# Designing a minibinder against Spt5

A phenylalanine sits on an exposed strand of the transcription elongation factor Spt5, with helices on either side. A 77-residue minibinder was modelled against this site. Nothing was measured in a lab: the structures and the effect of every mutation were computer predictions.

Target sequence: MGCVKLQKNKMTIMIFTVRVTVGRESTVINTLANRAQNMGLPIKAIFYPSELKGYIFMESDNNGVLEKLTSGVPHVRGLIERPVPLEQLKHFLESKKVDIKINRGDIVEIISGPFKGEKGKITRVDETKDEVTVEFLEAAVPIPITVAIDSVKLTQKGEENK

Starting binder: QRRRFQIRVRDRRTRNEFILLRPARAEGLAREYYRNVARAAERGDLDIEYEEDFDEDDEDARDFLAFARRYGYRRVQ

Backbone model:
Amino acid sequence: MGCVKLQKNKMTIMIFTVRVTVGRESTVINTLANRAQNMGLPIKAIFYPSELKGYIFMESDNNGVLEKLTSGVPHVRGLIERPVPLEQLKHFLESKKVDIKINRGDIVEIISGPFKGEKGKITRVDETKDEVTVEFLEAAVPIPITVAIDSVKLTQKGEENK
Amino acid sequence: QRRRFQIRVRDRRTRNEFILLRPARAEGLAREYYRNVARAAERGDLDIEYEEDFDEDDEDARDFLAFARRYGYRRVQ
Repeated sequence: MGCVKLQKNKMTIMIFTVRVTVGRESTVINTLANRAQNMGLPIKAIFYPSELKGYIFMESDNNGVLEKLTSGVPHVRGLIERPVPLEQLKHFLESKKVDIKINRGDIVEIISGPFKGEKGKITRVDETKDEVTVEFLEAAVPIPITVAIDSVKLTQKGEENK
Repeated sequence: QRRRFQIRVRDRRTRNEFILLRPARAEGLAREYYRNVARAAERGDLDIEYEEDFDEDDEDARDFLAFARRYGYRRVQ
């Protein structure tokens, strides 16, 4: 009768990656969720980060349950056996407070709103309001506009020559 | 009836999608989901769907509904 090792009973977070046909991620997560419930498999949660096409993440206590769940499911391209650390996923889970520093002179693309798709140069950053002012590179829009920082995506780092 | 607990959440701003099957036991994804949902709820950016036929004694359902009421979630038809 050996000594009981209580501290090794703490839960380990186990999250696994499933490769999915690009564009089918939402369909696959619904199929897998329903299948898990019909089969009585103890899947805890499923996450699709829209930023990362072709991949979904599933939290479960063990790999074997996931192999059973994903076998034969349309649009599933594979299960990655090695779990992924939660720290690598936190970026996708958070709202878009950009940790990529947006500075004056950076070239960005507008990703939402009526100017979606337009590229411009940052002329002002207001970190207190989380806003940036963008001057468009093409002359079709003659007035700089101010948008939320999370409405832009860095496309080119500006020069530091000033 | 068998236990069927499934909550689908879509954050309208990020377009991220979650399906929570056992949120009380999903300590990684569920904890991070609840943290992000609070921020999104403050902005009114959530679409939440859930099955109506919960067992009222289900711990996951009770915890989720209490959380959702606190933050004024939005139901998707």

In the starting model, the binder's second strand paired with the target strand around that phenylalanine, Phe47. The binder's N-terminal segment lay along the target helix bearing Gln37, and its first helix met target Leu93. A script chose the mutations, and each candidate was compared with the parent sequence, the best design up to that point.

## Both ends of the paired strand

R15G+A26N+F54E ranked higher and became the parent sequence. Binder position 15 only grazed target Ser50, whether as arginine or glycine. Ala26 in a binder loop had rested on target Lys44, whereas Asn26 found no steady partner, and position 54 had none before or after. Nearby, binder Phe18 gained packing on target Ala45 and binder Leu21 on target Ile46, although a few other contacts disappeared. The strand may have seated better, but no single mutation could be credited.

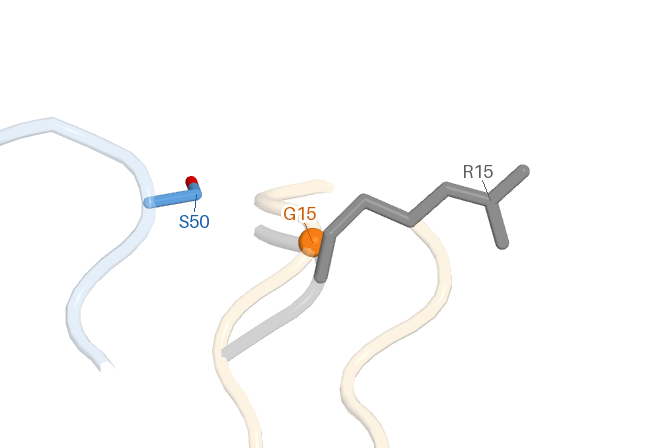
R15G near target Ser50, with the old binder laid onto the new pose, the old side chain in gray, the new one in orange and target residues in blue. Only one of the repeated predictions is pictured each time, with dashes for its possible hydrogen bonds; some don't hold up in repeat predictions, and the text doesn't count them.

With F5L+L21E+Y33F, computed binding went down sharply, and the candidate was discarded. The model could no longer place the binder with confidence. In the parent, binder Phe5 had made a backbone hydrogen bond to target Gln37, binder Tyr33 had touched target Leu93, and binder Leu21 had nestled among target Ala33, Gln37, Ile43 and Ile46. A charge in that largely nonpolar hollow was a plausible culprit, though it was not tested alone.

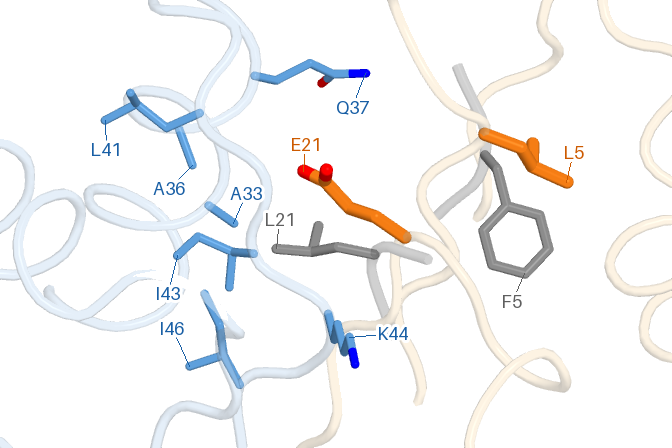
L21E and F5L, with target Ala33, Gln37, Ile43 and Ile46 among the residues drawn.

## The Gln37 helix and the binder's first strand and loops

R4Y ranked far lower and was dropped. Arg4, in the binder's N-terminal loop, had lain against target Gln37 and hydrogen-bonded to target Asn38. Tyrosine kept the packing but lost the bond, and the backbone bond from binder Phe5 to Gln37 went too. Arginine's long reach and hydrogen-bond donors probably helped pin this loop to the helix.

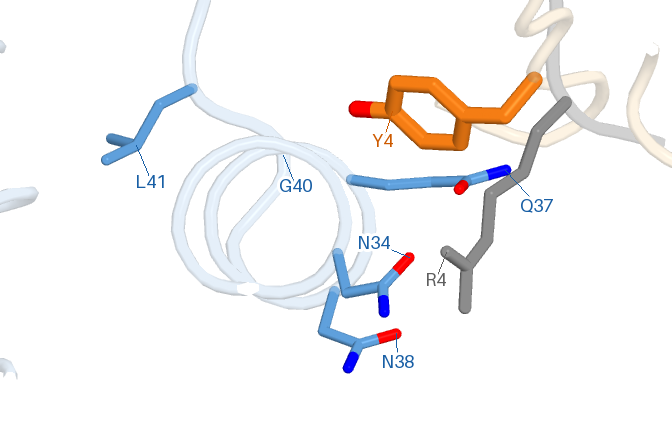
R4Y beside target Asn34, Gln37 and Asn38.

For Q6L, predicted affinity was higher, and the mutation was carried forward. On the binder's first strand, Gln6 had hydrogen-bonded to target Gln37; leucine packed against it instead, while binder Ile19 regained contact with target Asn30. Exposed hydrogen bonds compete with water, which may explain why this one was expendable.

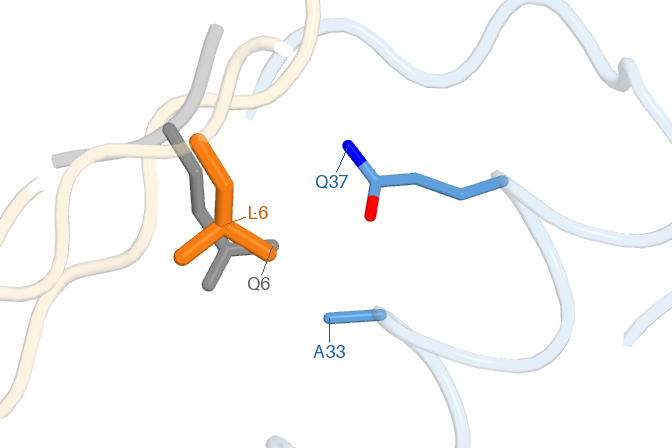
Q6L next to target Ala33 and Gln37.

R8Q+E27V+G28R was predicted to bind much more weakly and was set aside. Binder Gln8 preserved the arginine's hydrogen bond to target Asn30. In the loop before the binder's helix, two marginal positions made new contacts: Val27 with target Lys44, and Arg28 with target Ile13 and, through its backbone, Glu59. However, the pose shifted, and binder Phe5 and Leu6 lost their hold on target Gln37. Filling the glycine position may have displaced the binder.

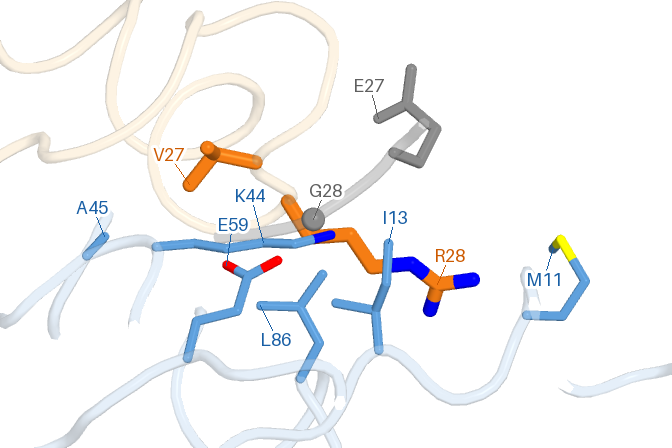
G28R and E27V near target Ile13, Lys44, Glu59 and Leu86.

V9I left the ranking essentially unchanged, so the parent stayed. Neither residue at this position on the binder's first strand touched the target steadily, so an extra methyl group had little to offer.

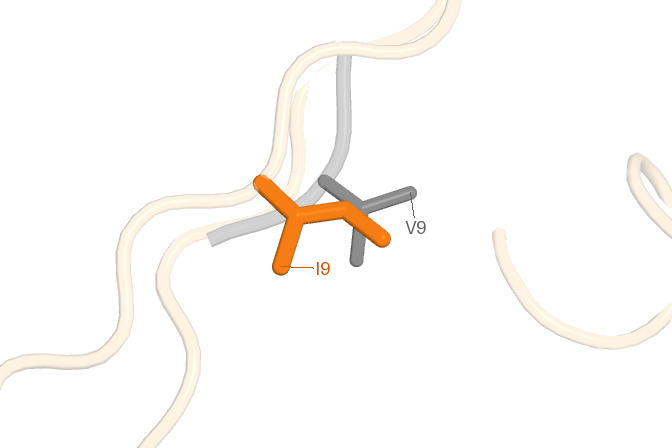
V9I, with no target residue close enough to be drawn.

L6R also ranked level with the parent and was not adopted. Binder Arg6 traded leucine's packing on target Gln37 for hydrogen bonds to target Asn34 and Gln37. This polar surface evidently accepted either arrangement, so the earlier gain was not simply a demand for a hydrophobic residue.

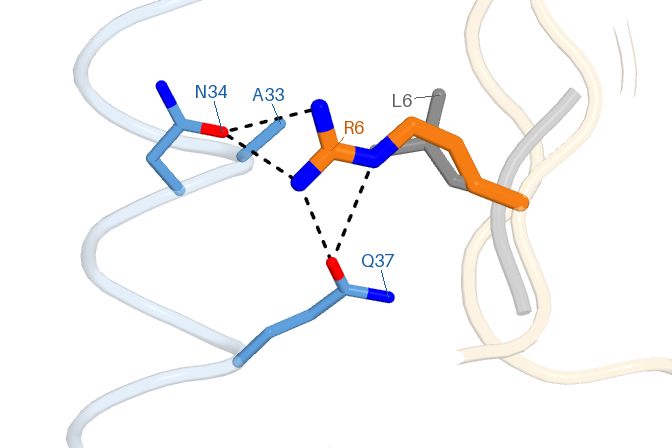
L6R alongside target Ala33, Asn34 and Gln37.

## The Leu93 helix and the stretch beyond it

Computed binding held steady with E32H, which was not kept. In the binder's first helix, Glu32 had lain against target Leu86, Lys90 and Leu93, and histidine retained the last two contacts. The negative charge seemed unnecessary in this parent.

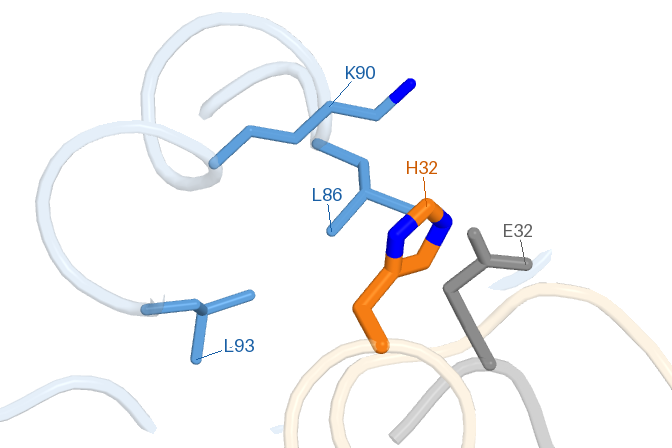
E32H facing target Leu86, Lys90 and Leu93.

F5L+R13Q made no real difference to predicted affinity, and the parent was retained. Binder Leu5 kept the bond to target Gln37, as suited a contact made by the backbone. Binder loop residue Arg13 had packed against target Ile100, while glutamine only brushed it and Val98. That contact looked dispensable, and F5L became a less likely cause of the earlier triple mutant's collapse.

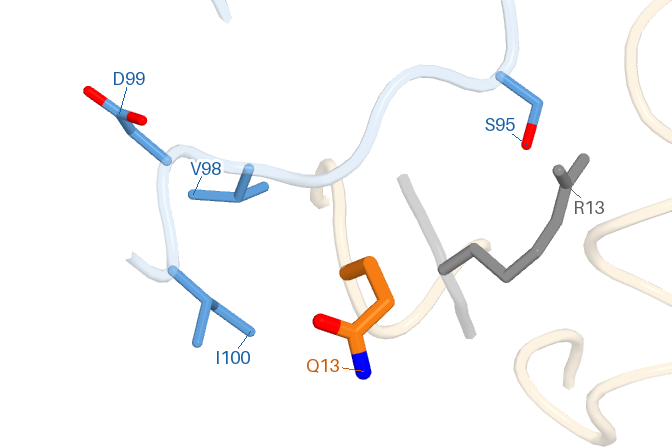
R13Q near target Ser95, Val98 and Ile100.

## Along the paired strand

R22M ranked about the same as the parent and went no further. Just past the binder's second strand, methionine reproduced arginine's packing on target Pro42, Ile43 and Lys44, along with the backbone pairing to Lys44. A long, flexible side chain appeared sufficient, even without a positive charge.

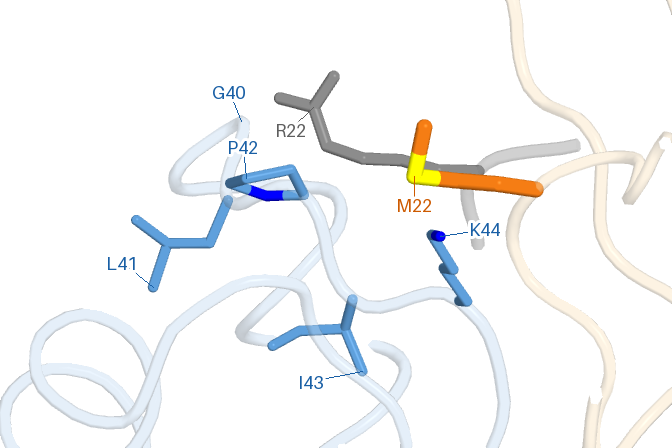
R22M against target Pro42, Ile43 and Lys44.

With F18Q, predicted affinity was far lower, and the parent stood. Phe18, in the middle of the binder's second strand, had covered target Ala45 and Phe47, whereas glutamine scarcely reached them. Because this mutation came alone, it was good evidence that the patch favored a large nonpolar partner, presumably to shield it from water.

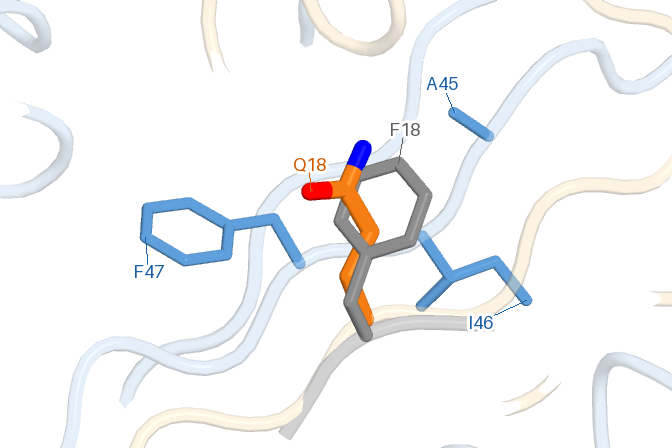
F18Q over target Ala45, Ile46 and Phe47.

I19V+E32S had no appreciable effect on computed binding and was not retained. Binder Val19 kept the backbone pairing with target Ile46 and the packing on target Ile29, but lost isoleucine's contacts with target Asn30 and Ala33. Binder Ser32 only skimmed target Lys90 and Leu93. Both positions apparently tolerated smaller side chains.

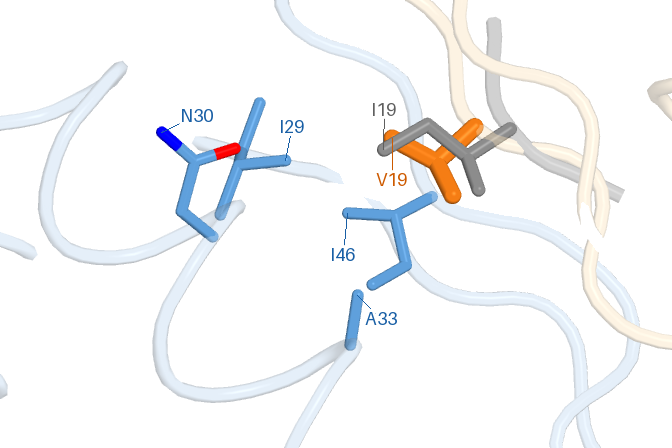
I19V among target Ile29, Asn30, Ala33 and Ile46.

L20V+Y34F was predicted to bind more tightly and became the parent sequence. Binder position 20 only grazed target Lys44 with either residue, and position 34, in the binder's helix, had no steady target contact. Elsewhere, binder Glu32 gained a salt bridge to target Lys90, while a few packing contacts were lost. Valine's preference for strands may have steadied the binder, but the direct contacts did not explain the gain, and neither mutation was tested alone.

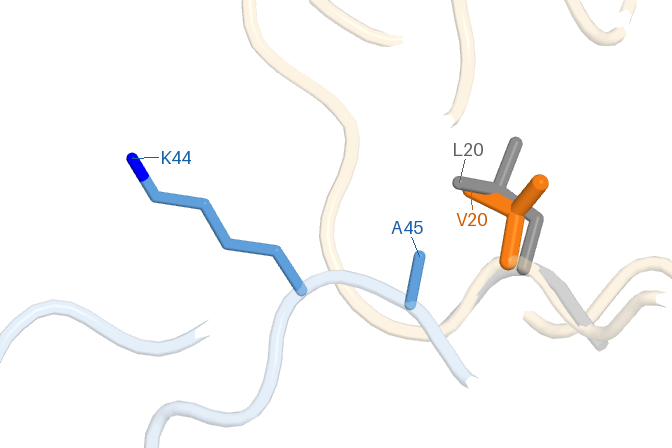
L20V near target Lys44 and Ala45.

## The two flanking helices

L6K+R22E+N36Q ranked far lower and was rejected. Binder Lys6 still lay on target Gln37 and added a hydrogen bond to target Asn34. Binder Gln36, like the asparagine, touched target Leu93 and Glu94. Binder Glu22 kept its backbone pairing but lost contact with target Pro42, and the salt bridge from binder Glu32 to target Lys90 vanished. These modest changes did not readily account for so large a fall.

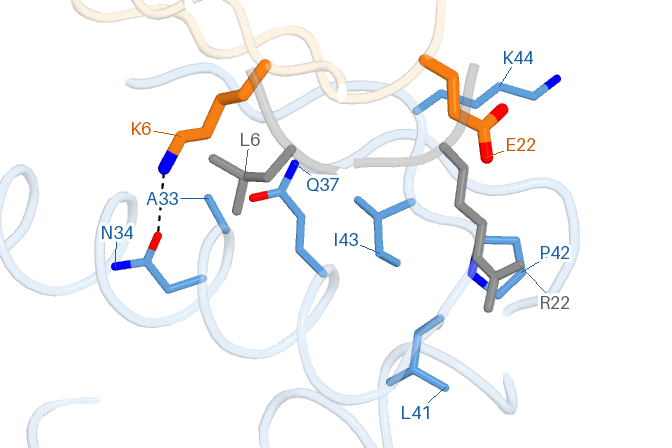
R22E and L6K, with target Asn34, Gln37, Pro42 and Lys44 among the residues drawn.

Y33F lowered computed binding, so the tyrosine stayed. The ring in the binder's helix still packed on target Leu93, but binder Leu29 lost its own contact there and the salt bridge to target Lys90 was gone. The hydroxyl had shown no hydrogen bond to the target, so it may have acted indirectly by positioning the helix. This mutation could also have contributed to the collapse of F5L+L21E+Y33F.

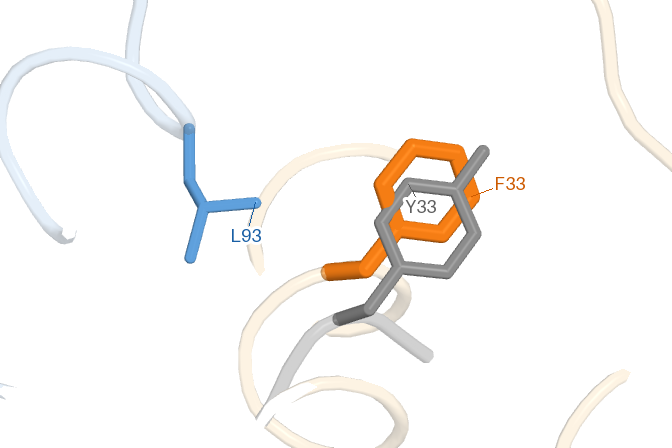
Y33F against target Leu93.

Y33R was predicted to bind far more weakly and was likewise discarded. Binder Arg33 hydrogen-bonded to the backbone of target Leu93 instead of packing on it, and binder Asn36 lost its contact with that leucine. Together, the two substitutions suggested that an aromatic ring suited this nonpolar side chain, with tyrosine the better fit.

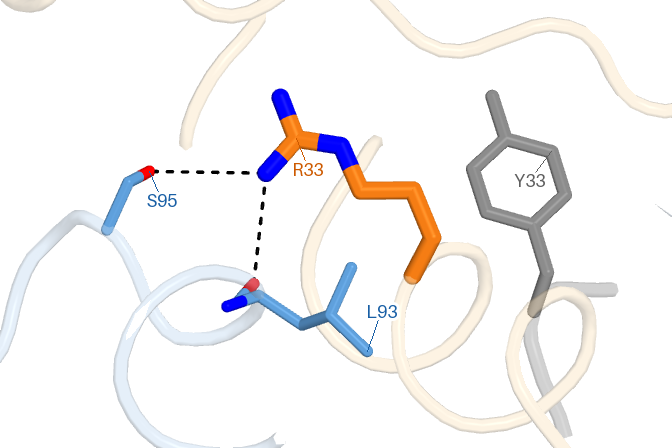
Y33R near target Leu93 and Ser95.

For R4K+L21V+G28V, predicted affinity was much lower, and the parent was kept. Binder Lys4 still rested on target Gln37 but lost arginine's hydrogen bonds to the Gln37 backbone and to Asn38. Binder Val21 retained leucine's partners, and binder Val28 gained contacts with target Ile13, Leu86 and Glu59. The salt bridge to target Lys90 was again lost. The missing bonds echoed R4Y, and the filled glycine position echoed G28R, but the effects could not be separated.

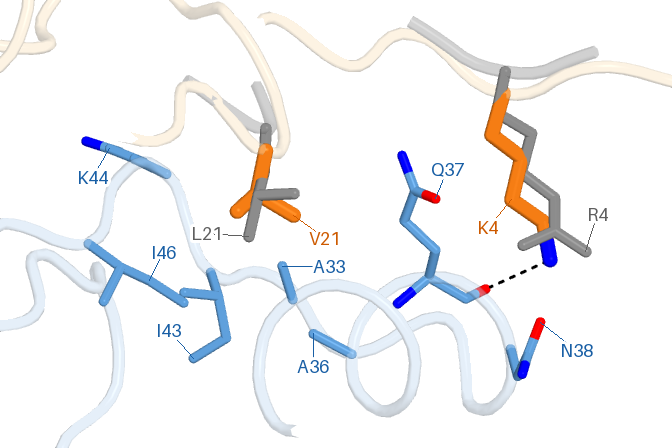
L21V and R4K, with target Ala33, Gln37, Asn38, Ile43 and Ile46 among the residues drawn.

## The interface as a whole

The best design carried Q6L+R15G+L20V+A26N+Y34F+F54E. It ranked far higher than the starting binder, and its interface was predicted with confidence.

Final binder: QRRRFLIRVRDRRTGNEFIVLRPARNEGLAREYFRNVARAAERGDLDIEYEEDEDEDDEDARDFLAFARRYGYRRVQ

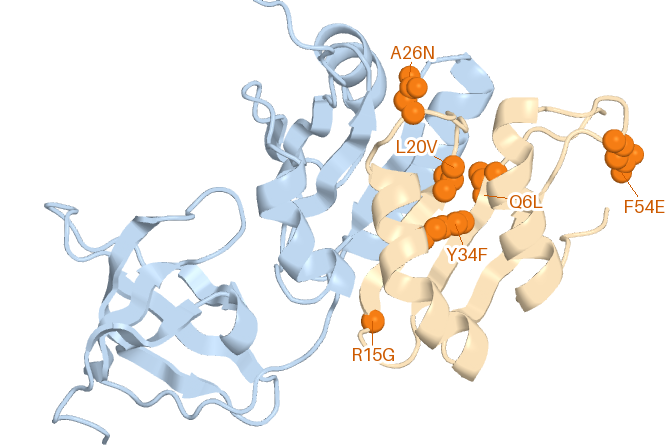
The whole final complex, with the target in pale blue, the binder in pale orange and side chains that differ from the start as orange spheres.

The predictions favored a binder whose backbone paired with target Lys44, Ile46 and Tyr48, through binder residues 17, 19, 21 and 22. On that scaffold, single mutations pointed to three side chains: Phe18 as a large nonpolar cover for target Ala45 and Phe47, Arg4 as a long hydrogen-bond donor to target Gln37 and Asn38, and Tyr33 as an aromatic partner for target Leu93. Binder Leu21 in the hollow by target Ile43 and Ile46, and glycine at binder position 28, also looked worth keeping, though both were only changed in combinations.

There was more freedom elsewhere in the binder. Position 6 favored leucine or arginine over glutamine, position 19 accepted valine, position 22 methionine, and position 32 histidine or serine before its salt bridge appeared.

The predictions argued against a polar residue over target Phe47, the loss of the hydrogen bond to target Asn38, and a charged residue in place of the ring on target Leu93. More tentatively, they disfavored a charge at binder position 21 and bulk at position 28, where new local contacts came with much weaker predicted binding.